The starting design is a 92-residue helical minibinder against PilM, a type IV pilus assembly protein from Cardiobacteriaceae.

Starting design: SEEDEEFEKILEKLMMAFIREFPDHISEEQLERAIEAARKKIRELRRLERWAKDGGGDPRAAWMIWRMMEFFEDILALLFVIRRKMEEEEEE

Target: MLGKPEIIGVDIGQYSIKVAQIKQSGKAFTANHLAYEVIPPEVRLQRDRVTLSKIVAATLKKQKVNKGQVVLHVNTGDVIMREVNVDASLRGNELEGAIELELNDAIPFGMDQVYFDFDEVPSKKGTRLAVVVRRDVADEKTALLNNLPKTFSKPQVDVDAFAFTRVLKYVSKSDVGKNDRIMLIDIGFSRSRFYVCKGSELLFSREQQIGGNTVNEIIMDVFDIDAESAENRKIGHSFGDEYKDLVLTPYVQTFTEQLHLALDFYEANNVTENPEPIKVIYLTGGGARLSGFVDALGAANVSHNIRLLNLAPYIKLSGSQRSDDALQSGINHALAIGLAMEGTN

The two are predicted to dock like this:
Amino acid sequence: MLGKPEIIGVDIGQYSIKVAQIKQSGKAFTANHLAYEVIPPEVRLQRDRVTLSKIVAATLKKQKVNKGQVVLHVNTGDVIMREVNVDASLRGNELEGAIELELNDAIPFGMDQVYFDFDEVPSKKGTRLAVVVRRDVADEKTALLNNLPKTFSKPQVDVDAFAFTRVLKYVSKSDVGKNDRIMLIDIGFSRSRFYVCKGSELLFSREQQIGGNTVNEIIMDVFDIDAESAENRKIGHSFGDEYKDLVLTPYVQTFTEQLHLALDFYEANNVTENPEPIKVIYLTGGGARLSGFVDALGAANVSHNIRLLNLAPYIKLSGSQRSDDALQSGINHALAIGLAMEGTN
Amino acid sequence: SEEDEEFEKILEKLMMAFIREFPDHISEEQLERAIEAARKKIRELRRLERWAKDGGGDPRAAWMIWRMMEFFEDILALLFVIRRKMEEEEEE
């Protein structure tokens, strides 16, 4: 296979490391080397990046991944996105220079402190979507690969929102037209990230402070136990009959408030005309695994079509899959899979 | 940095406090005063951000001011949503 390294999507989140490798055959994808590794509490709480880098290398070695190009992510919250209007006839260095001038006036950093890239906006001629990230943020991410063997190619950094738009392009084909608007909520440990897309175009993104740790805080308060015990109980689902009323219902209420806030901000950003409604809300991320959560959130928000992200019809799972159903990859690995798709476009 | 993350948490707490303390019943006059106050604050912060970026302060100060501007832009956006909902209820 000449020319192209194999692409390995590596999602290094606050709570866990997820790995995916994608093989494309025609329109179908096969996901290989799926890994899920929880970051030890002491490593993530102390922000021990040296140990984290070793864990990343060990995770890939355990999956027998010893070469290729790793694609990492930065979160949309660490990125400044701006639509920049430039002369549509500009190309090459003149285009880049014009965009750089516009960005210099639009961001709080000097251009020597950032990396930037840009792409066309399909719906708007002459408009470019510029993406800006601080160099120190991006370099900290790539430094997490310092313990990989030199058989790996130079890594690439992507934005989580764009990785998700690639995944959503395939998930929604049968139920959602390309002009329909869909929301994806990536439910993490400390934060959930809300994205609205139309086809492959990102329309809106926002982070809100709610996720798996919010559940832990409820458990700590209700049962008067420490954070480690609460986390263990949540993960093991070690509850009696009081779970629904004392843990799930309060969490769903809080999550609903955050969902409505995100929808209000989406509405505010898209008010110039009567915006099209969101056709479906997909849930992904480790926090979507909470027992009973998806159904309870749907019941609390009947005006919205809320469902788990399901990759199974579009991406074949292979290798050493867990005995759990195929929905695990849509919950745990959607971002890693989207990162691995970077090389297919 | 840890200081930037702490600043972001402060902004989130202030946004949630604003939402919690926002009155259930607000007159059109009170709402318009809130909108204008937010606009005035954004204008003040924009002047400070340009000053800080152009050498009057340090780059971290410019970043913090820029983030405060975005906070008040968010406040303004929510106030517009509230105004629209009030207009819809009056039409019922």

All structures and binding outcomes here are computed predictions, with no laboratory measurement behind them.

The binder's helix 3 lies along the target, with Trp63 and Trp66 against target Pro108, Leu78 against target Leu261 and Phe265, and Asp74 paired with target Arg206. Helix 1 offers acidic side chains to target Arg47 and Arg134, while Lys53 in helix 2 hydrogen-bonds to the target backbone. Each trial alters the reference, the best design so far.

## Trial 1

What do D74E and R84Q do in helix 3?

Result: They are predicted to impair binding. Glu74 keeps the aspartate's contacts with target Arg206 and Phe265, but neutral Gln84 loses the salt bridge to target Glu267. That loss may be responsible, though neither replacement is tested alone.

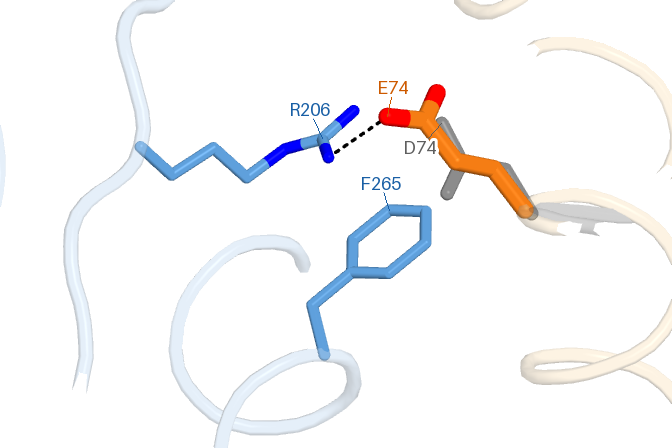
D74E beside target Arg206 and Phe265, with the old side chain gray, the new one orange and target residues blue. Each close-up shows one of several predicted models, with close polar atoms joined by dashes; some don't hold up in repeat predictions, and the text doesn't count them.

## Trial 2

How do D74Y and A77K fare in the same helix?

Result: Binding is predicted to be severely impaired, and no reliable pose emerges. Tyrosine removes the charge that pairs with target Arg206, while lysine adds bulk where alanine grazes target Ala268. Either could be the cause.

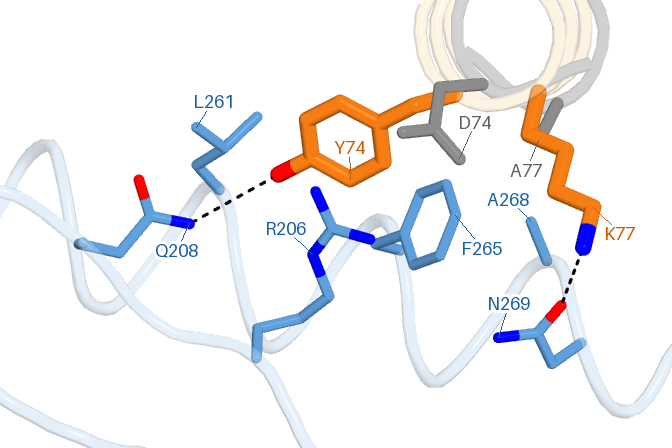
D74Y and A77K near target Arg206, Phe265 and Ala268.

## Trial 3

What follows from W66I and V81Y, also in helix 3?

Result: The pair is predicted to impair binding greatly, leaving the binder's placement uncertain. Isoleucine may cover target Ile80, Arg82 and Pro108 less well than tryptophan's broad ring, or tyrosine may crowd target Ala268, where valine fits.

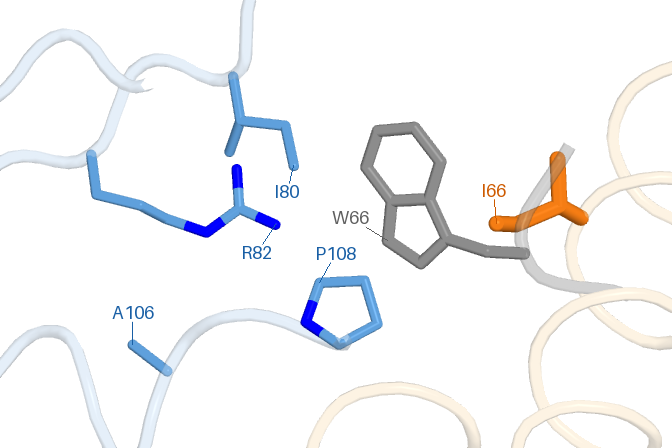
W66I beside target Ile80, Arg82 and Pro108.

## Trial 4

What about D4V in helix 1 with K53R in helix 2?

Result: These replacements are predicted to impair binding sharply, with no dependable pose. Valine cannot keep Asp4's salt bridge to target Arg134, and arginine's wider tip may not reproduce Lys53's hydrogen bonds to the backbone of target Asn104 and Ile107.

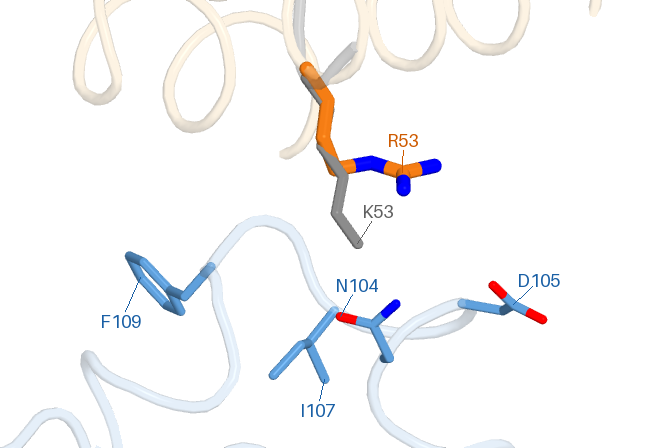
K53R laid onto the earlier pose, near target Asn104 and Ile107.

## Trial 5

How does helix 1 respond to E8K and E12D?

Result: Together they are predicted to improve binding, and both enter the reference. Glu8 has no lasting contact, whereas Lys8 forms a salt bridge with target Glu207. The shorter Asp12 draws back from target Gln209. Elsewhere, salt bridges to target Arg47, Arg82 and Arg134 disappear, binder Glu5 pairs with target Arg191, and binder Asp4 and Glu5 approach the like-charged target Asp78. The new pairings presumably outweigh these costs.

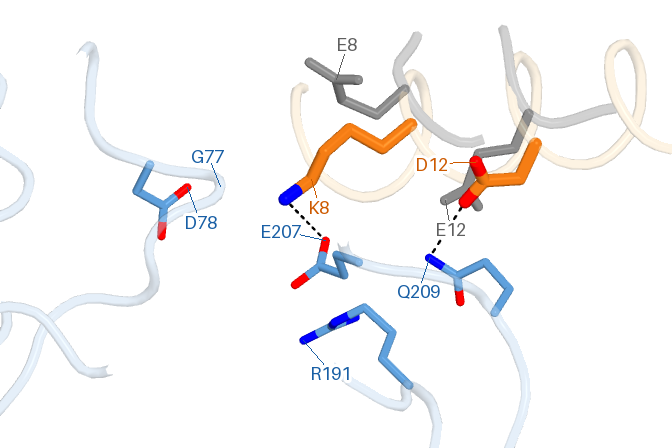
E8K and E12D near target Arg191, Glu207 and Gln209.

## Trial 6

What happens with E2I in helix 1 and V81L in helix 3?

Result: Binding is predicted to improve, and the reference takes both. Ile2 rests on target Arg47 as glutamate does. Leu81 keeps valine's contacts with target Asp264 and Ala268 and also reaches Glu267. Binder Arg20 gains a salt bridge to target Glu257, and binder Lys85 switches from target Asp264 to Glu267. Leucine's reach may help, but its share is not isolated.

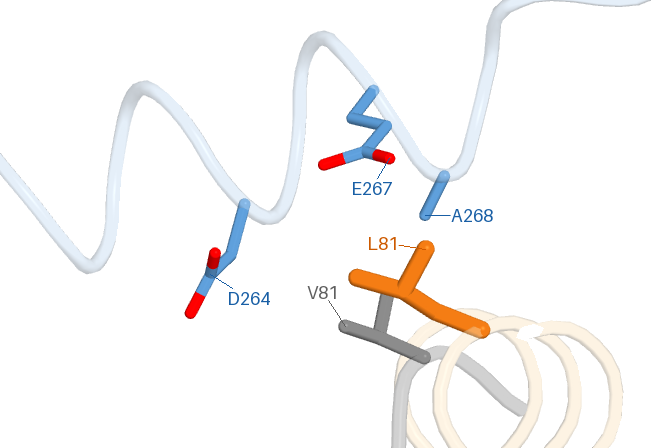
V81L beside target Asp264, Glu267 and Ala268.

## Trial 7

Does reversing a helix 1 charge with K9E matter?

Result: Predicted binding is essentially unchanged, so Lys9 stays. Glutamate sits more closely against target Gln209, a neutral partner that probably accepts either charge.

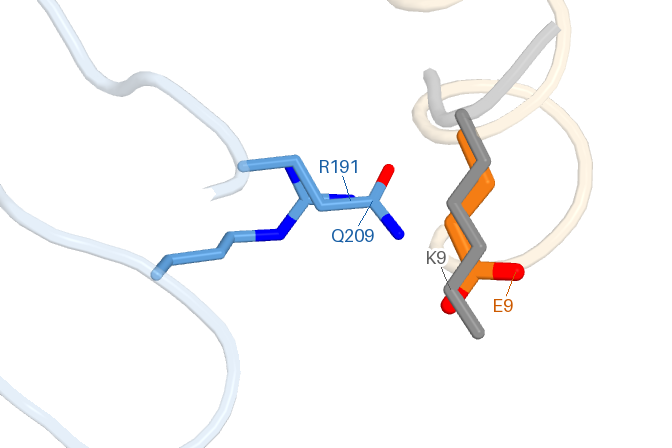
K9E near target Arg191 and Gln209.

## Trial 8

What is the effect of M16N in helix 1?

Result: It leaves predicted binding about level and is not kept. Met16 only brushes target Glu257, Gln258 and Leu261. Asn16 hydrogen-bonds to Gln258, but binder Arg20 loses its salt bridge to Glu257, so the changes may cancel.

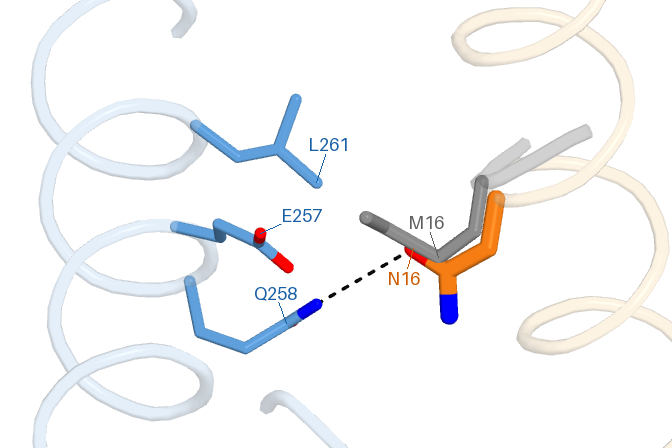
M16N beside target Glu257, Gln258 and Leu261.

## Trial 9

One turn further along, what does I19H do?

Result: This replacement is predicted to improve binding and joins the reference. His19 preserves isoleucine's contact with target Leu261, adds target His260 and hydrogen-bonds to target Asp264. Binder Met15 also settles against Leu261. A ring that both packs and hydrogen-bonds seems suited to this partly polar patch.

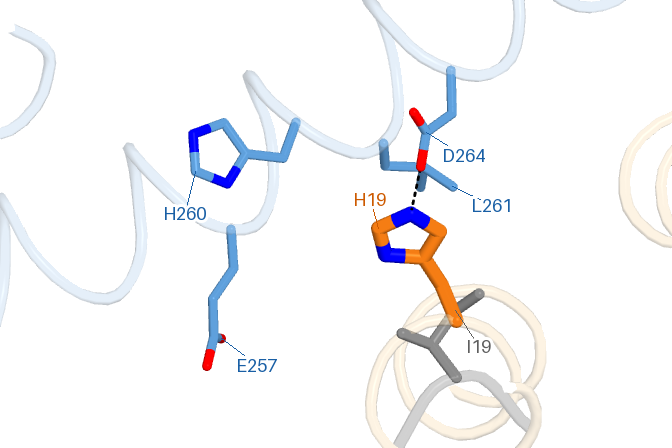
I19H among target His260, Leu261 and Asp264.

## Trial 10

How does L78R in helix 3 fare?

Result: It is predicted to impair binding severely. Leu78 lies against target Asp264 and Phe265, and with arginine the binder has no trustworthy placement. Despite the nearby acid, this site probably cannot house a long, charged side chain.

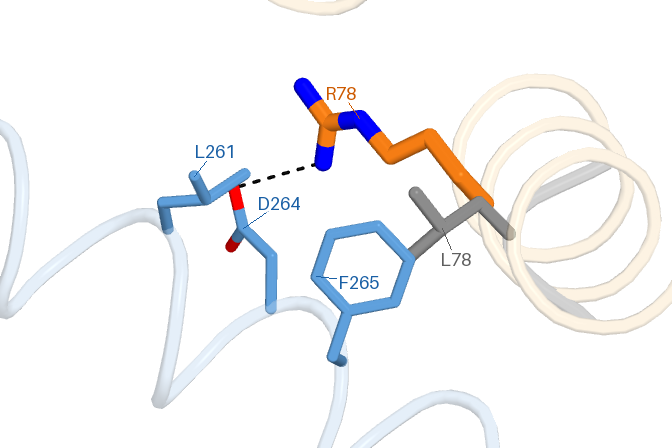
L78R near target Leu261, Asp264 and Phe265.

## Trial 11

What comes of R20H in helix 1?

Result: Predicted binding is greatly impaired. The salt bridge to target Glu257 becomes a hydrogen bond, and binder His19 loses contact with target His260. The bridge also vanishes in trial 8 at no net cost, so its loss may be only part of the explanation.

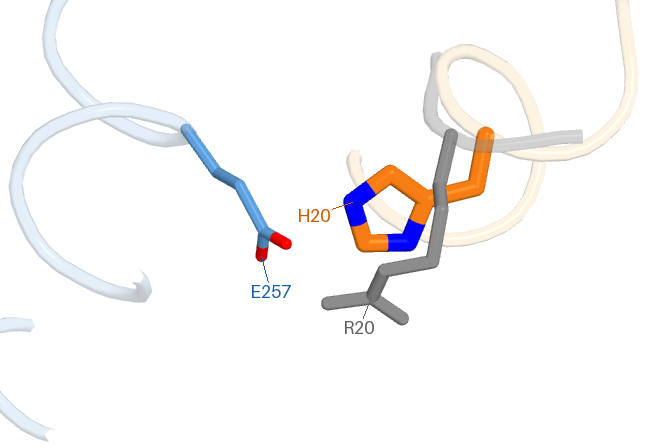
R20H beside target Glu257.

## Trial 12

Does E49Q in helix 2 make a difference?

Result: Binding is predicted to hold steady, and Glu49 remains. Both side chains lean on target Pro108, suggesting that this contact needs no charge.

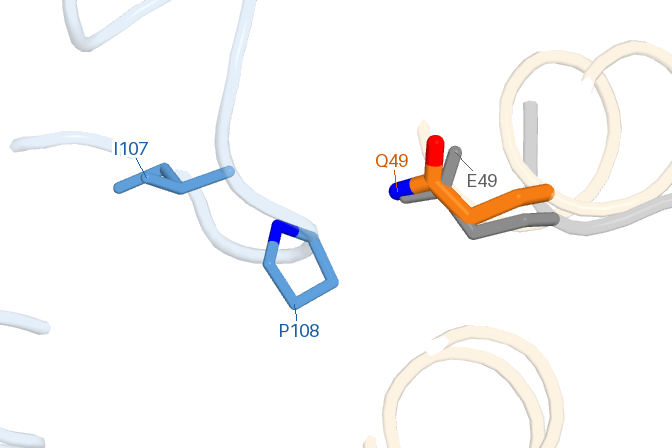
E49Q near target Ile107 and Pro108.

## Trial 13

What if M16T in helix 1 accompanies A62I in helix 3?

Result: The combination is predicted to impair binding heavily. In the reference, Met16 now nestles against target Glu257, Gln258 and Leu261, whereas Thr16 has no stable contact. Ile62 presses on target Pro108, which alanine only skims. The pose shifts, parting binder Asp12 from target Arg191 and binder His19 from target His260. Either threonine's short, branched shape or isoleucine's bulk could drive this.

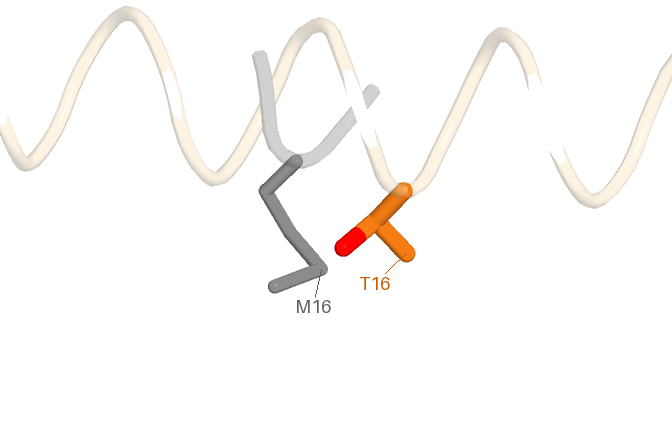
M16T with the old binder laid onto the new pose and no target residue close enough to draw.

## Trial 14

How does K9E behave alongside R60H in helix 3?

Result: Predicted binding hardly moves, and neither is adopted. Lysine and glutamate both meet target Gln209, while binder position 60 has no persistent target contact in either form.

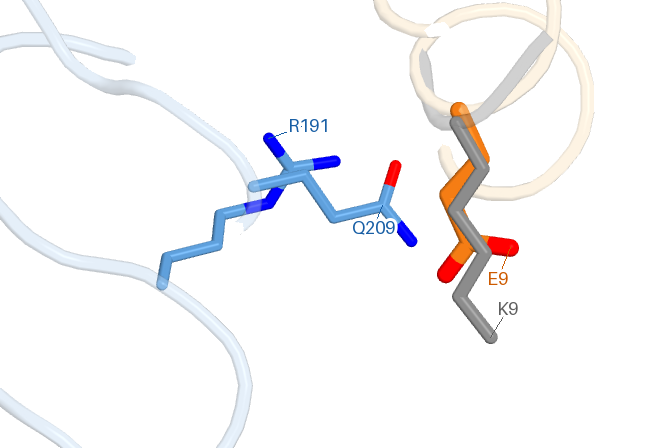
K9E beside target Arg191 and Gln209.

## Trial 15

What do W66Y and M86Q do in helix 3?

Result: They are predicted to leave binding much the same, so the reference stands. Tyr66 keeps tryptophan's packing with target Ile80 and Pro108 and adds a hydrogen bond to target Arg82, while binder Met16 loses target Gln258. Binder position 86 stays off the interface. Another aromatic ring appears to serve at position 66.

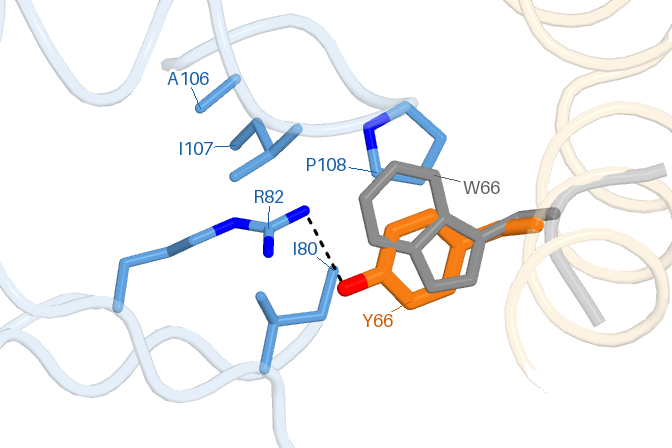
W66Y among target Ile80, Arg82 and Pro108.

## Trial 16

What is the outcome of M15I in helix 1?

Result: No clear change in binding is predicted, and Met15 is retained. Both hydrophobic side chains cover target Leu261 and Phe265, which may explain the tolerance. Binder Asp12 trades its salt bridge to target Arg191 for a hydrogen bond to target Gln209, and helix 3 loses some packing.

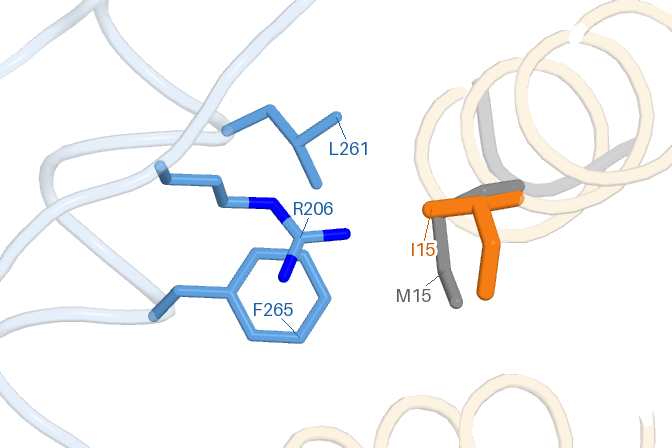
M15I near target Arg206, Leu261 and Phe265.

## The final design

The best design carries E2I, E8K, E12D, I19H and V81L. It is predicted to bind far better than the start, with a confidently modelled interface.

Final sequence: SIEDEEFKKILDKLMMAFHREFPDHISEEQLERAIEAARKKIRELRRLERWAKDGGGDPRAAWMIWRMMEFFEDILALLFLIRRKMEEEEEE

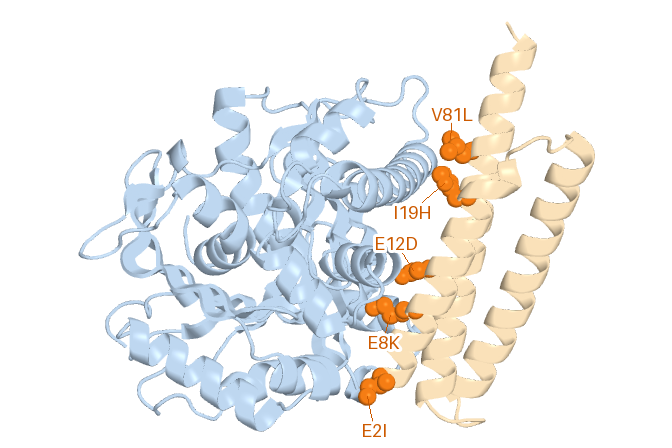
The final complex, with the target pale blue, the binder pale orange and side chains that differ from the start as orange spheres.

## What PilM wants from a binder

The predictions favor hydrophobic binder residues at 15, 78 and 81 against the target helix bearing Leu261, Phe265 and Ala268, with histidine at 19 supplying both packing and a hydrogen bond. Around target Pro108, they favor keeping binder Trp63, an aromatic ring at 66 and Lys53, though none is tested alone.

Complementary charges complete the modelled interface: binder Lys8, Arg20, Asp74 and Lys85 meet target Glu207, Glu257, Arg206 and Glu267 respectively, and binder Glu5 and Asp12 meet target Arg191. Binder positions 9 and 49 tolerate a change of charge.

The clearest replacements to avoid are L78R and R20H. Evidence from pairs also counts against tyrosine at 74 or 81, isoleucine at 62 or 66, threonine at 16 and glutamine at 84, although in each case the accompanying replacement could be responsible.